User: The target is a high potential iron-sulfur protein family domain from Oceanospirillales: MQSRRDFLKKTAIGASLIPLATVSLADDKVVSVDEPMAKNFGYILNAADAKGEEKYQAGQKCENCVLYVEGNKGCNLFQGRQVNPEGWCRAWALKPGTTL

The starting binder is a nanobody: QVQLVESGGGLVQAGGSLRLSCAASGSTGIFYLSGWYRQAPGKERELVAAILLDGWTNYADSVKGRFTISRDNAKNTVYLQMNSLKPEDTAVYYCNFIKVTVGTGGYTSDDYWGKGTPVTVSS

The predicted pose of the binder on its target:
Amino acid sequence: MQSRRDFLKKTAIGASLIPLATVSLADDKVVSVDEPMAKNFGYILNAADAKGEEKYQAGQKCENCVLYVEGNKGCNLFQGRQVNPEGWCRAWALKPGTTL
Amino acid sequence: QVQLVESGGGLVQAGGSLRLSCAASGSTGIFYLSGWYRQAPGKERELVAAILLDGWTNYADSVKGRFTISRDNAKNTVYLQMNSLKPEDTAVYYCNFIKVTVGTGGYTSDDYWGKGTPVTVSS
């Protein structure tokens, strides 16, 4: 018998089993530091932690980045998904018409 | 309104070379970031290389030393020179441009994606 019931029978009383394929809830509107694109650009949640990065200079953060979308915390590097305004990444550049 | 056209993909033997091109048409302006991404079957899309307006470049570790990104601003074109190709480089390659527009109320930035160009590296 190749049914799902035979499999559960082998793992003892399966009524109390937690599904092994646990649903990992990710908010697809918020950038995770663990996703590949975030890792490749060195995206971090706190700009102060970027002091070891070659491009980093004090005062740089997502909120003053040219790629930052005001009003919804979006970033065009990440197709408009949300970043932490206090974060930083290697694509940072100053917003036109502003100073640090 | 902006259209990105990739070219230069195809079938190549391992150890060979390809040069991808991505030209932006349908609009003028300044592209702050240009880049190449790839997606292999069953895998997530990953960064390959990016170049900023100031010339700073970023490469995935898997391609450093083999791939070179460059840009011709007069043609609004970004290139990816791919040398020493491996079967692991087999993927659909997408270009991406981020345009910054300065207006009376501030500035905006918008991203654009190409439709992709397949690259197959055979052993």

Where do they meet?

Advisor: The site combines the target's helical Met37, Asn40 and Phe41 with loop residues including Lys55, Val66, Leu67, Asn76, Gln79 and several from Arg90 to Pro96. The binder covers it with all three CDR loops and some framework residues. Numbering is sequential along each chain, with no antibody scheme. All structures and binding outcomes here are computed predictions, not measurements.

User: What does the swap V100I do in the binder's CDR3?

Advisor: It is predicted to be neutral. Ile100 rests on the target's Val66 just as valine does, and a few extra contacts elsewhere bring no evident benefit. The starting design remains the running best.

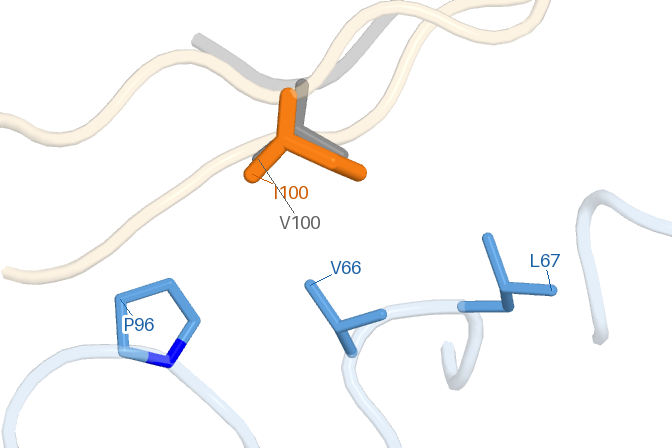
V100I near the target's Val66, Leu67 and Pro96, with the old side chain gray, the new one orange and target residues blue. The close-ups each come from a single predicted structure, whose polar contacts are dashed; only those that persist from model to model count as bonds in the text.

User: What about Y107Q, in the same loop?

Advisor: This swap is neutral in silico and is not kept. Tyr107 hydrogen-bonds to the target's backbone at Cys65 and Val66 and lies against Val66, Lys95 and Pro96. Glutamine keeps the Val66 bond and touches Val66 and Lys95, which suggests that a long polar side chain can stand in for the ring.

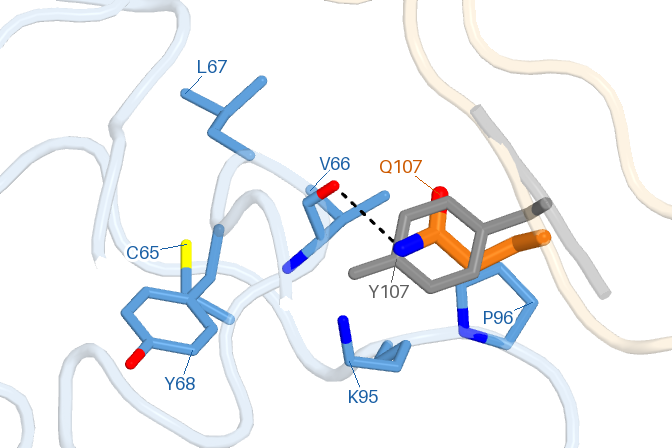
Y107Q beside the target's Cys65, Val66, Lys95 and Pro96.

User: And D54E+Y107V?

Advisor: The pair is predicted to be strongly deleterious. Asp54, in CDR2, forms a salt bridge with the target's Lys55. Glutamate keeps the charge but is longer, while valine lacks Tyr107's reach and hydroxyl. No reliable binding arrangement emerges, so the new contacts are unknown, and either swap could be responsible.

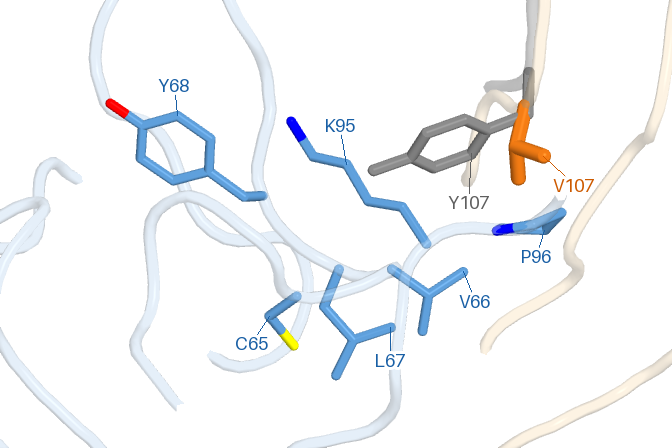
Y107V laid onto the earlier design's pose, near the target's Cys65, Val66, Lys95 and Pro96.

User: How does D54I fare?

Advisor: It underperforms badly in silico, and its placement on the target is uncertain. Isoleucine cannot pair with the target's Lys55 as aspartate does, so losing that salt bridge is a plausible cause.

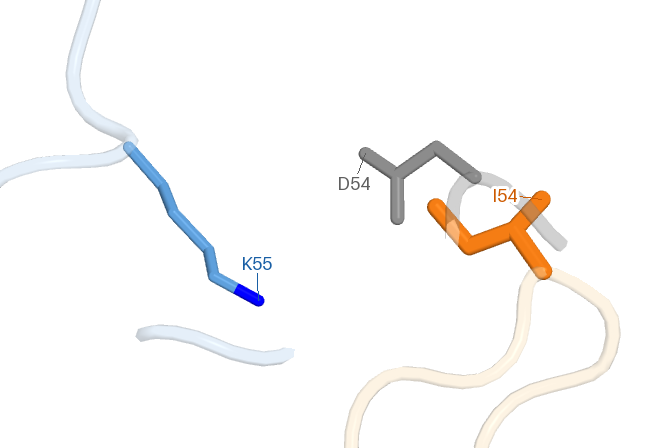
D54I next to the target's Lys55.

User: What happens with V100L?

Advisor: The prediction is deleterious. Leucine touches the target's Val66, as valine does, so the contacts don't explain the loss. Valine and isoleucine both branch next to the backbone, and that shape may suit this loop better.

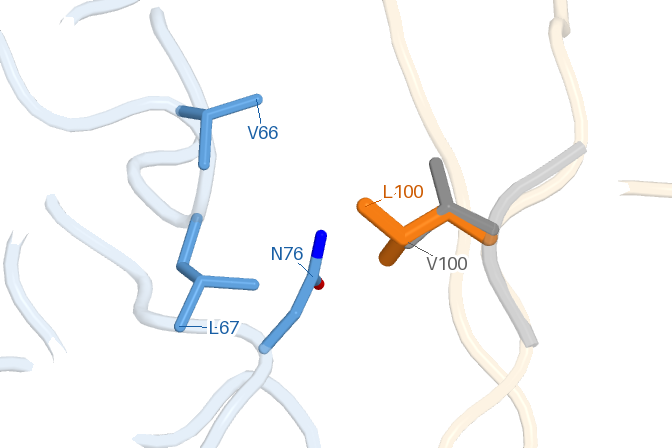
V100L near the target's Val66, Leu67 and Asn76, with the old binder laid onto the new pose.

User: What about G103R+D111N, both in CDR3?

Advisor: This design outperforms the start in silico and becomes the running best. Asp111 leans on the target's Gln79, whereas Asn111 hydrogen-bonds to the backbone of the target's Asn76, something its amide can do as a donor. Position 103 has no lasting target contact as glycine or arginine. The new bond may help, but both swaps also make the binder more positive, and neither is tested alone.

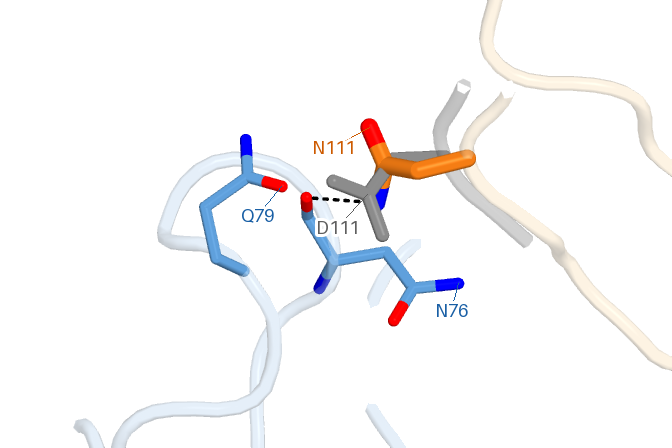
D111N with the target's Asn76 and Gln79.

User: With those two in place, what does A50Q do in CDR2?

Advisor: It is predicted to be highly deleterious. Ala50 only grazes the target's Phe41, while glutamine presses against it. Nearby contacts rearrange: the binder's Leu47 leaves the target's Asn40 and Phe41 for Met37, and the binder's Tyr37 trades Met37 for a hydrogen bond to Gln79. A larger, polar side chain seems to crowd this patch.

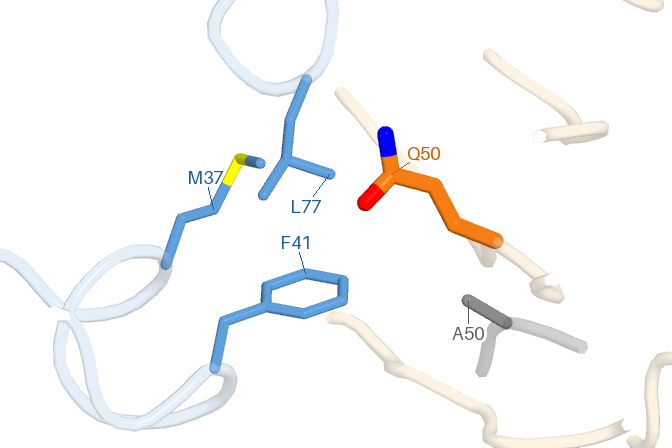
A50Q among the target's Met37, Phe41 and Leu77.

User: And L33A+L52G?

Advisor: The design falls far short of the running best in silico. Leu33, in CDR1, covers the target's Phe41, and Leu52, in CDR2, covers its Ala91. Neither smaller replacement holds a contact, and the binder's Trp56 shifts from the target's Lys55 and Arg90 to Ala91. Lost hydrophobic packing probably matters, though each swap's share is unknown.

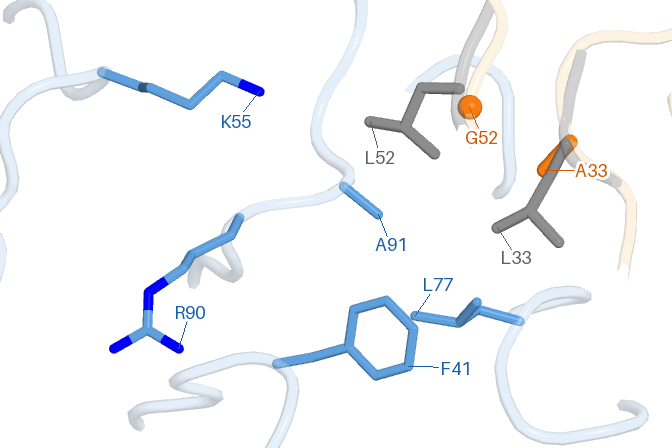
L33A+L52G near the target's Phe41, Lys55, Arg90 and Ala91.

User: How about L33E+D54G?

Advisor: A large deleterious effect is predicted. Glutamate is a poor partner for an aromatic face and gives up Leu33's contact with the target's Phe41. Glycine removes the salt bridge to the target's Lys55. Neither new residue stays in touch with the target, and either loss could account for the drop.

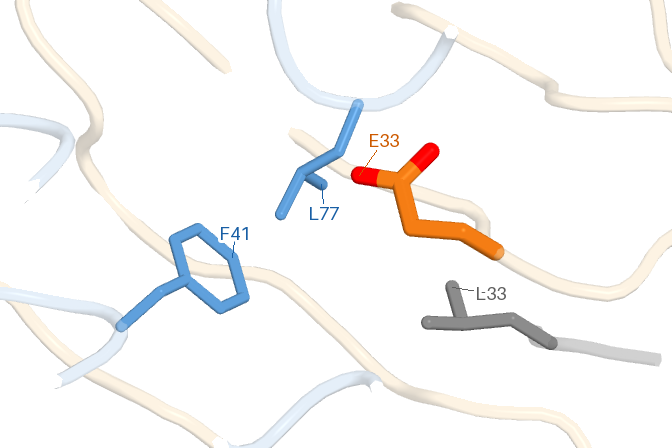
L33E near the target's Phe41 and Leu77.

User: What does Y59F change?

Advisor: Little, as it is predicted to be neutral, and it is not carried forward. Either ring at this CDR2 position merely brushes the target's Asn40, so the hydroxyl appears dispensable.

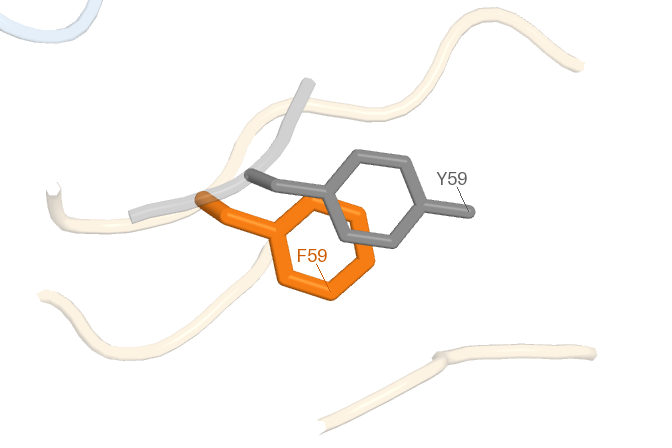
Y59F, with no target residue close enough to be drawn.

User: And V102P+S109T in CDR3?

Advisor: Together they come out neutral in silico, leaving the running best unchanged. Proline loses Val102's contact with the target's Pro96. Ser109 hydrogen-bonds to the target's Asn76 through both backbone and side chain, while threonine simply rests against it. Those interactions may be worth little, or the two swaps may offset each other.

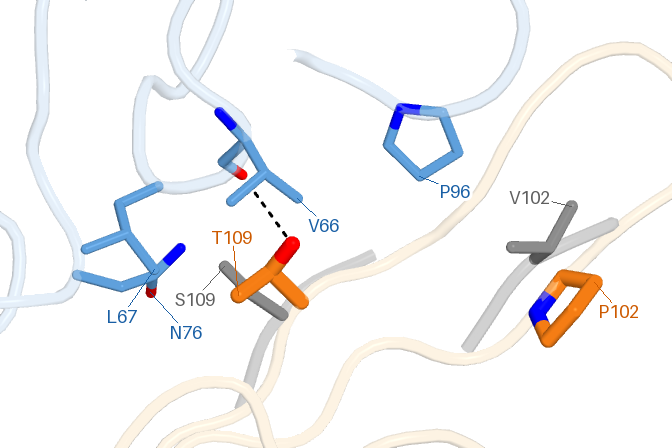
V102P+S109T with the target's Val66, Leu67, Asn76 and Pro96.

User: What about N58D+Y59F in CDR2?

Advisor: This design underperforms in silico. Asn58 hydrogen-bonds to the backbone of the target's Asn40 and touches Phe41. Aspartate, which cannot normally donate a side-chain hydrogen bond, only leans on Asn40, and Phe59 makes no lasting contact. Since Y59F alone is neutral, N58D is the likelier cause.

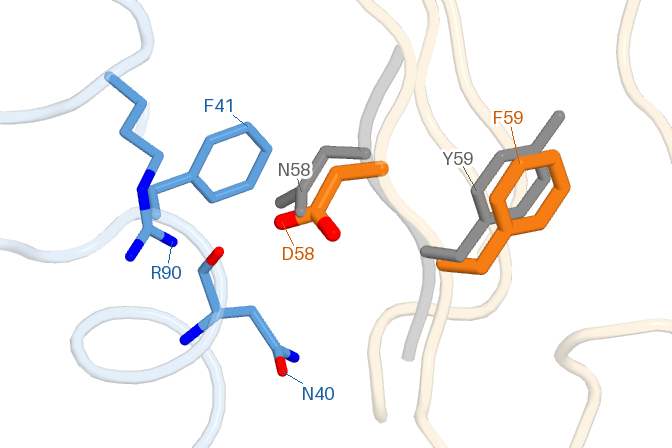
N58D+Y59F near the target's Asn40, Phe41 and Arg90.

User: How does D54Y+I98K do?

Advisor: It is predicted to be severely deleterious, with no dependable pose from which to read contacts. Tyrosine removes the charge that pairs with the target's Lys55. Lysine puts a charge in CDR3 where Ile98 lightly touches the target's Leu67, Asn76 and Leu77, a mostly hydrophobic patch. Both are plausible liabilities.

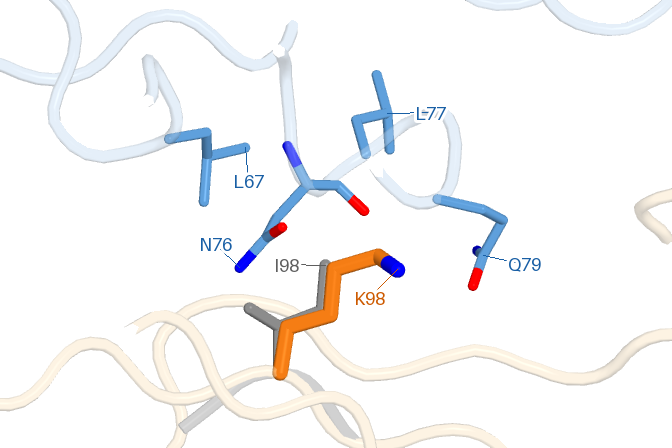
I98K laid onto the earlier design's pose, near the target's Leu67, Asn76, Leu77 and Gln79.

User: And I98T+Y107N?

Advisor: The combination is deleterious in the predictions. Thr98 sits against the target's Leu67 and Asn76 but drops isoleucine's light contact with Leu77. Asn107 touches the target's Lys95 and bonds to the Pro96 backbone, giving up tyrosine's backbone bonds to Cys65, Val66 and Tyr68. The binder's Ser109 also loses its backbone bond to Asn76. Asparagine may be too short, though its effect isn't isolated.

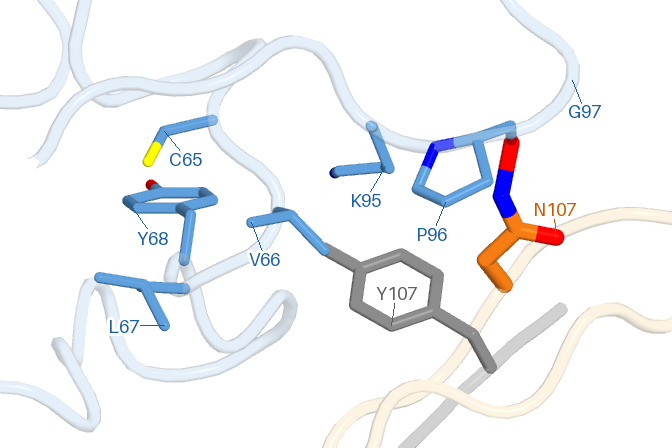
Y107N with the target's Cys65, Val66, Tyr68, Lys95 and Pro96.

User: What does L52N do?

Advisor: It underperforms the running best in silico. Leu52 lies on the target's Ala91, whereas asparagine leaves it and just skims Lys55. The binder's Asp54 also loses its salt bridge to that lysine. Leucine may therefore both supply hydrophobic contact and help position its neighbor.

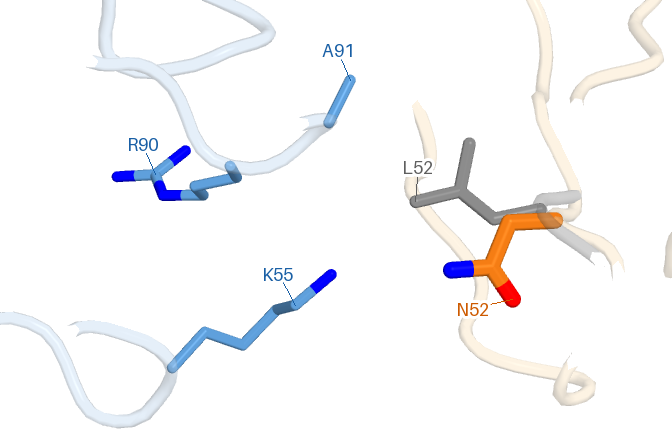
L52N near the target's Lys55, Arg90 and Ala91.

User: What about D54W?

Advisor: This swap is predicted to be deleterious. Tryptophan finds a contact with the target's Ala93, but apparently not enough to replace the salt bridge to Lys55. The new packing might explain why the loss is milder than with isoleucine.

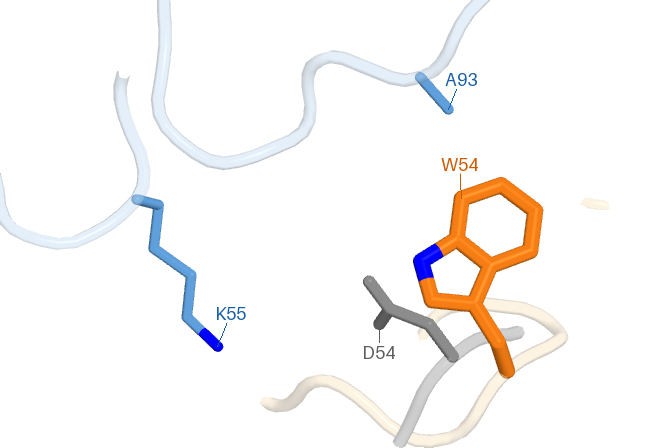
D54W with the target's Lys55 and Ala93.

User: And S109V?

Advisor: It is predicted to be strongly beneficial, and it joins G103R+D111N in the running best. Valine gives up serine's hydrogen bonds to the target's Asn76 and nestles against both Asn76 and Val66.

Elsewhere, the binder's Asp54 gains a salt bridge to the target's Arg90, Asn111 bonds to the target's Gln79, and Tyr32 settles on its Ala91. The binder's Trp56 loses contact with Lys55, and Tyr107 loses its bond to the Val66 backbone. Threonine at 109, tested alongside V102P, does not contact Val66, so a fully nonpolar side chain there may be what seats the binder better.

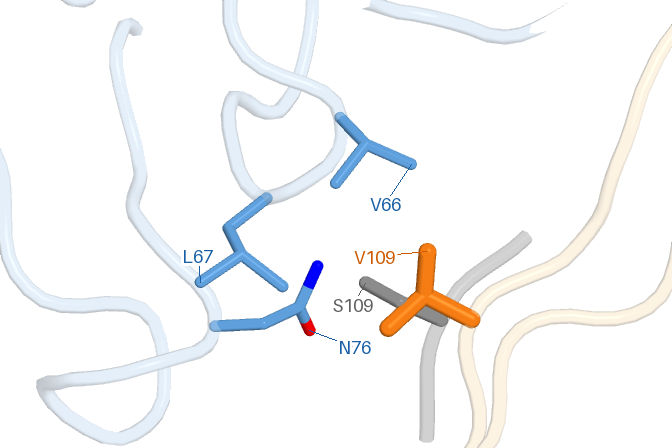
S109V beside the target's Val66, Leu67 and Asn76.

User: On that background, what does Y107I do?

Advisor: It underperforms in silico. Tyr107 spans the target's Val66, Lys95 and Pro96, but isoleucine reaches only the last two. Glutamine, neutral in the starting design, keeps the Val66 contact, so reach may matter more here than hydrophobicity.

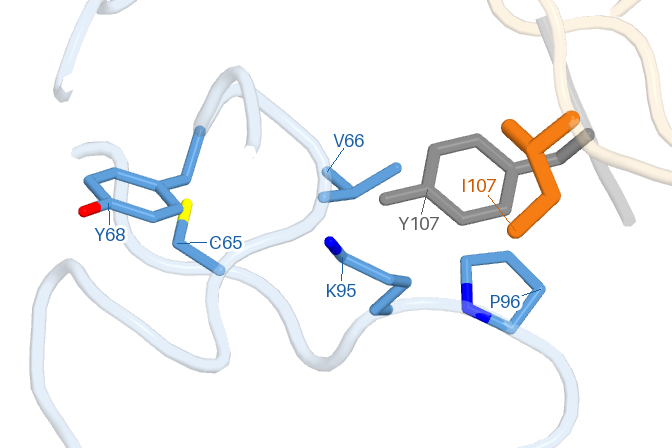
Y107I near the target's Val66, Lys95 and Pro96.

User: How does N58T fare?

Advisor: It is predicted to be beneficial and is kept. Like Asn58 in the running best, threonine touches the target's Asn40 and hydrogen-bonds to its backbone and side chain. It adds contact with the target's Phe41, and the backbone of the binder's Tyr59 gains a bond to Asn40. A hydroxyl paired with a methyl group seems well suited to adjacent polar and aromatic residues.

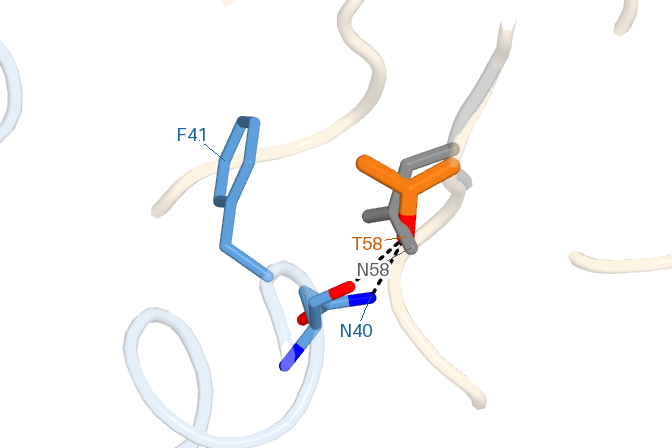
N58T with the target's Asn40 and Phe41.

User: Which design is best overall?

Advisor: The one carrying N58T+G103R+S109V+D111N, which outperforms the start by a wide margin in silico and has a confidently predicted interface.

Its sequence is: QVQLVESGGGLVQAGGSLRLSCAASGSTGIFYLSGWYRQAPGKERELVAAILLDGWTTYADSVKGRFTISRDNAKNTVYLQMNSLKPEDTAVYYCNFIKVTVRTGGYTVDNYWGKGTPVTVSS

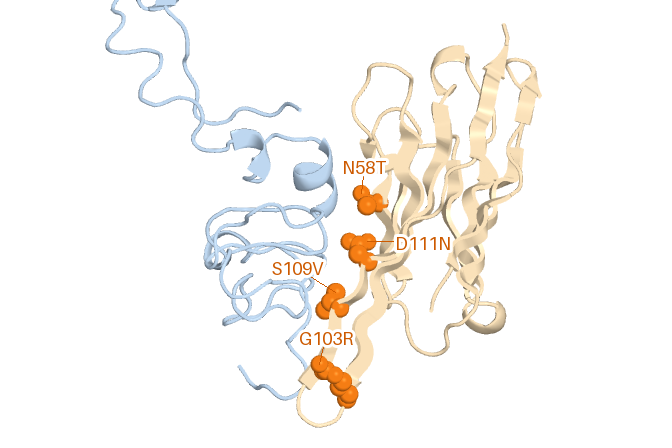
The whole final complex, with the target pale blue, the binder pale orange and side chains that differ from the start as orange spheres.

User: What does this target want from a binder?

Advisor: Around the target's Met37, Asn40 and Phe41, the predictions favor hydrophobic cover from the binder's Leu33, Tyr37, Leu47 and Trp56, with small alanine at 50. Position 58 does best with threonine, which can both donate a hydrogen bond and pack.

Near the target's Lys55, Arg90 and Ala91, they favor Leu52 for packing and Asp54 for a salt bridge, made with Arg90 in the final design. The binder's Tyr32 also bonds to the Ala91 backbone throughout the comparison of start and finish, though no swap tests it.

Around the target's Val66 and Asn76, they favor valine at 109, the largest predicted gain, valine or isoleucine at 100, and a side chain at 107 long enough to reach Val66. Asn111, which bonds to the Asn76 backbone, is supported only together with Arg103.

The predictions argue against replacing Asp54, putting glutamine at 50, asparagine at 52 or leucine at 100, and shortening 107 to isoleucine. Less certainly, because the swaps come in pairs, they also disfavor aspartate at 58, a small or charged residue at 33, and a polar or charged one at 98.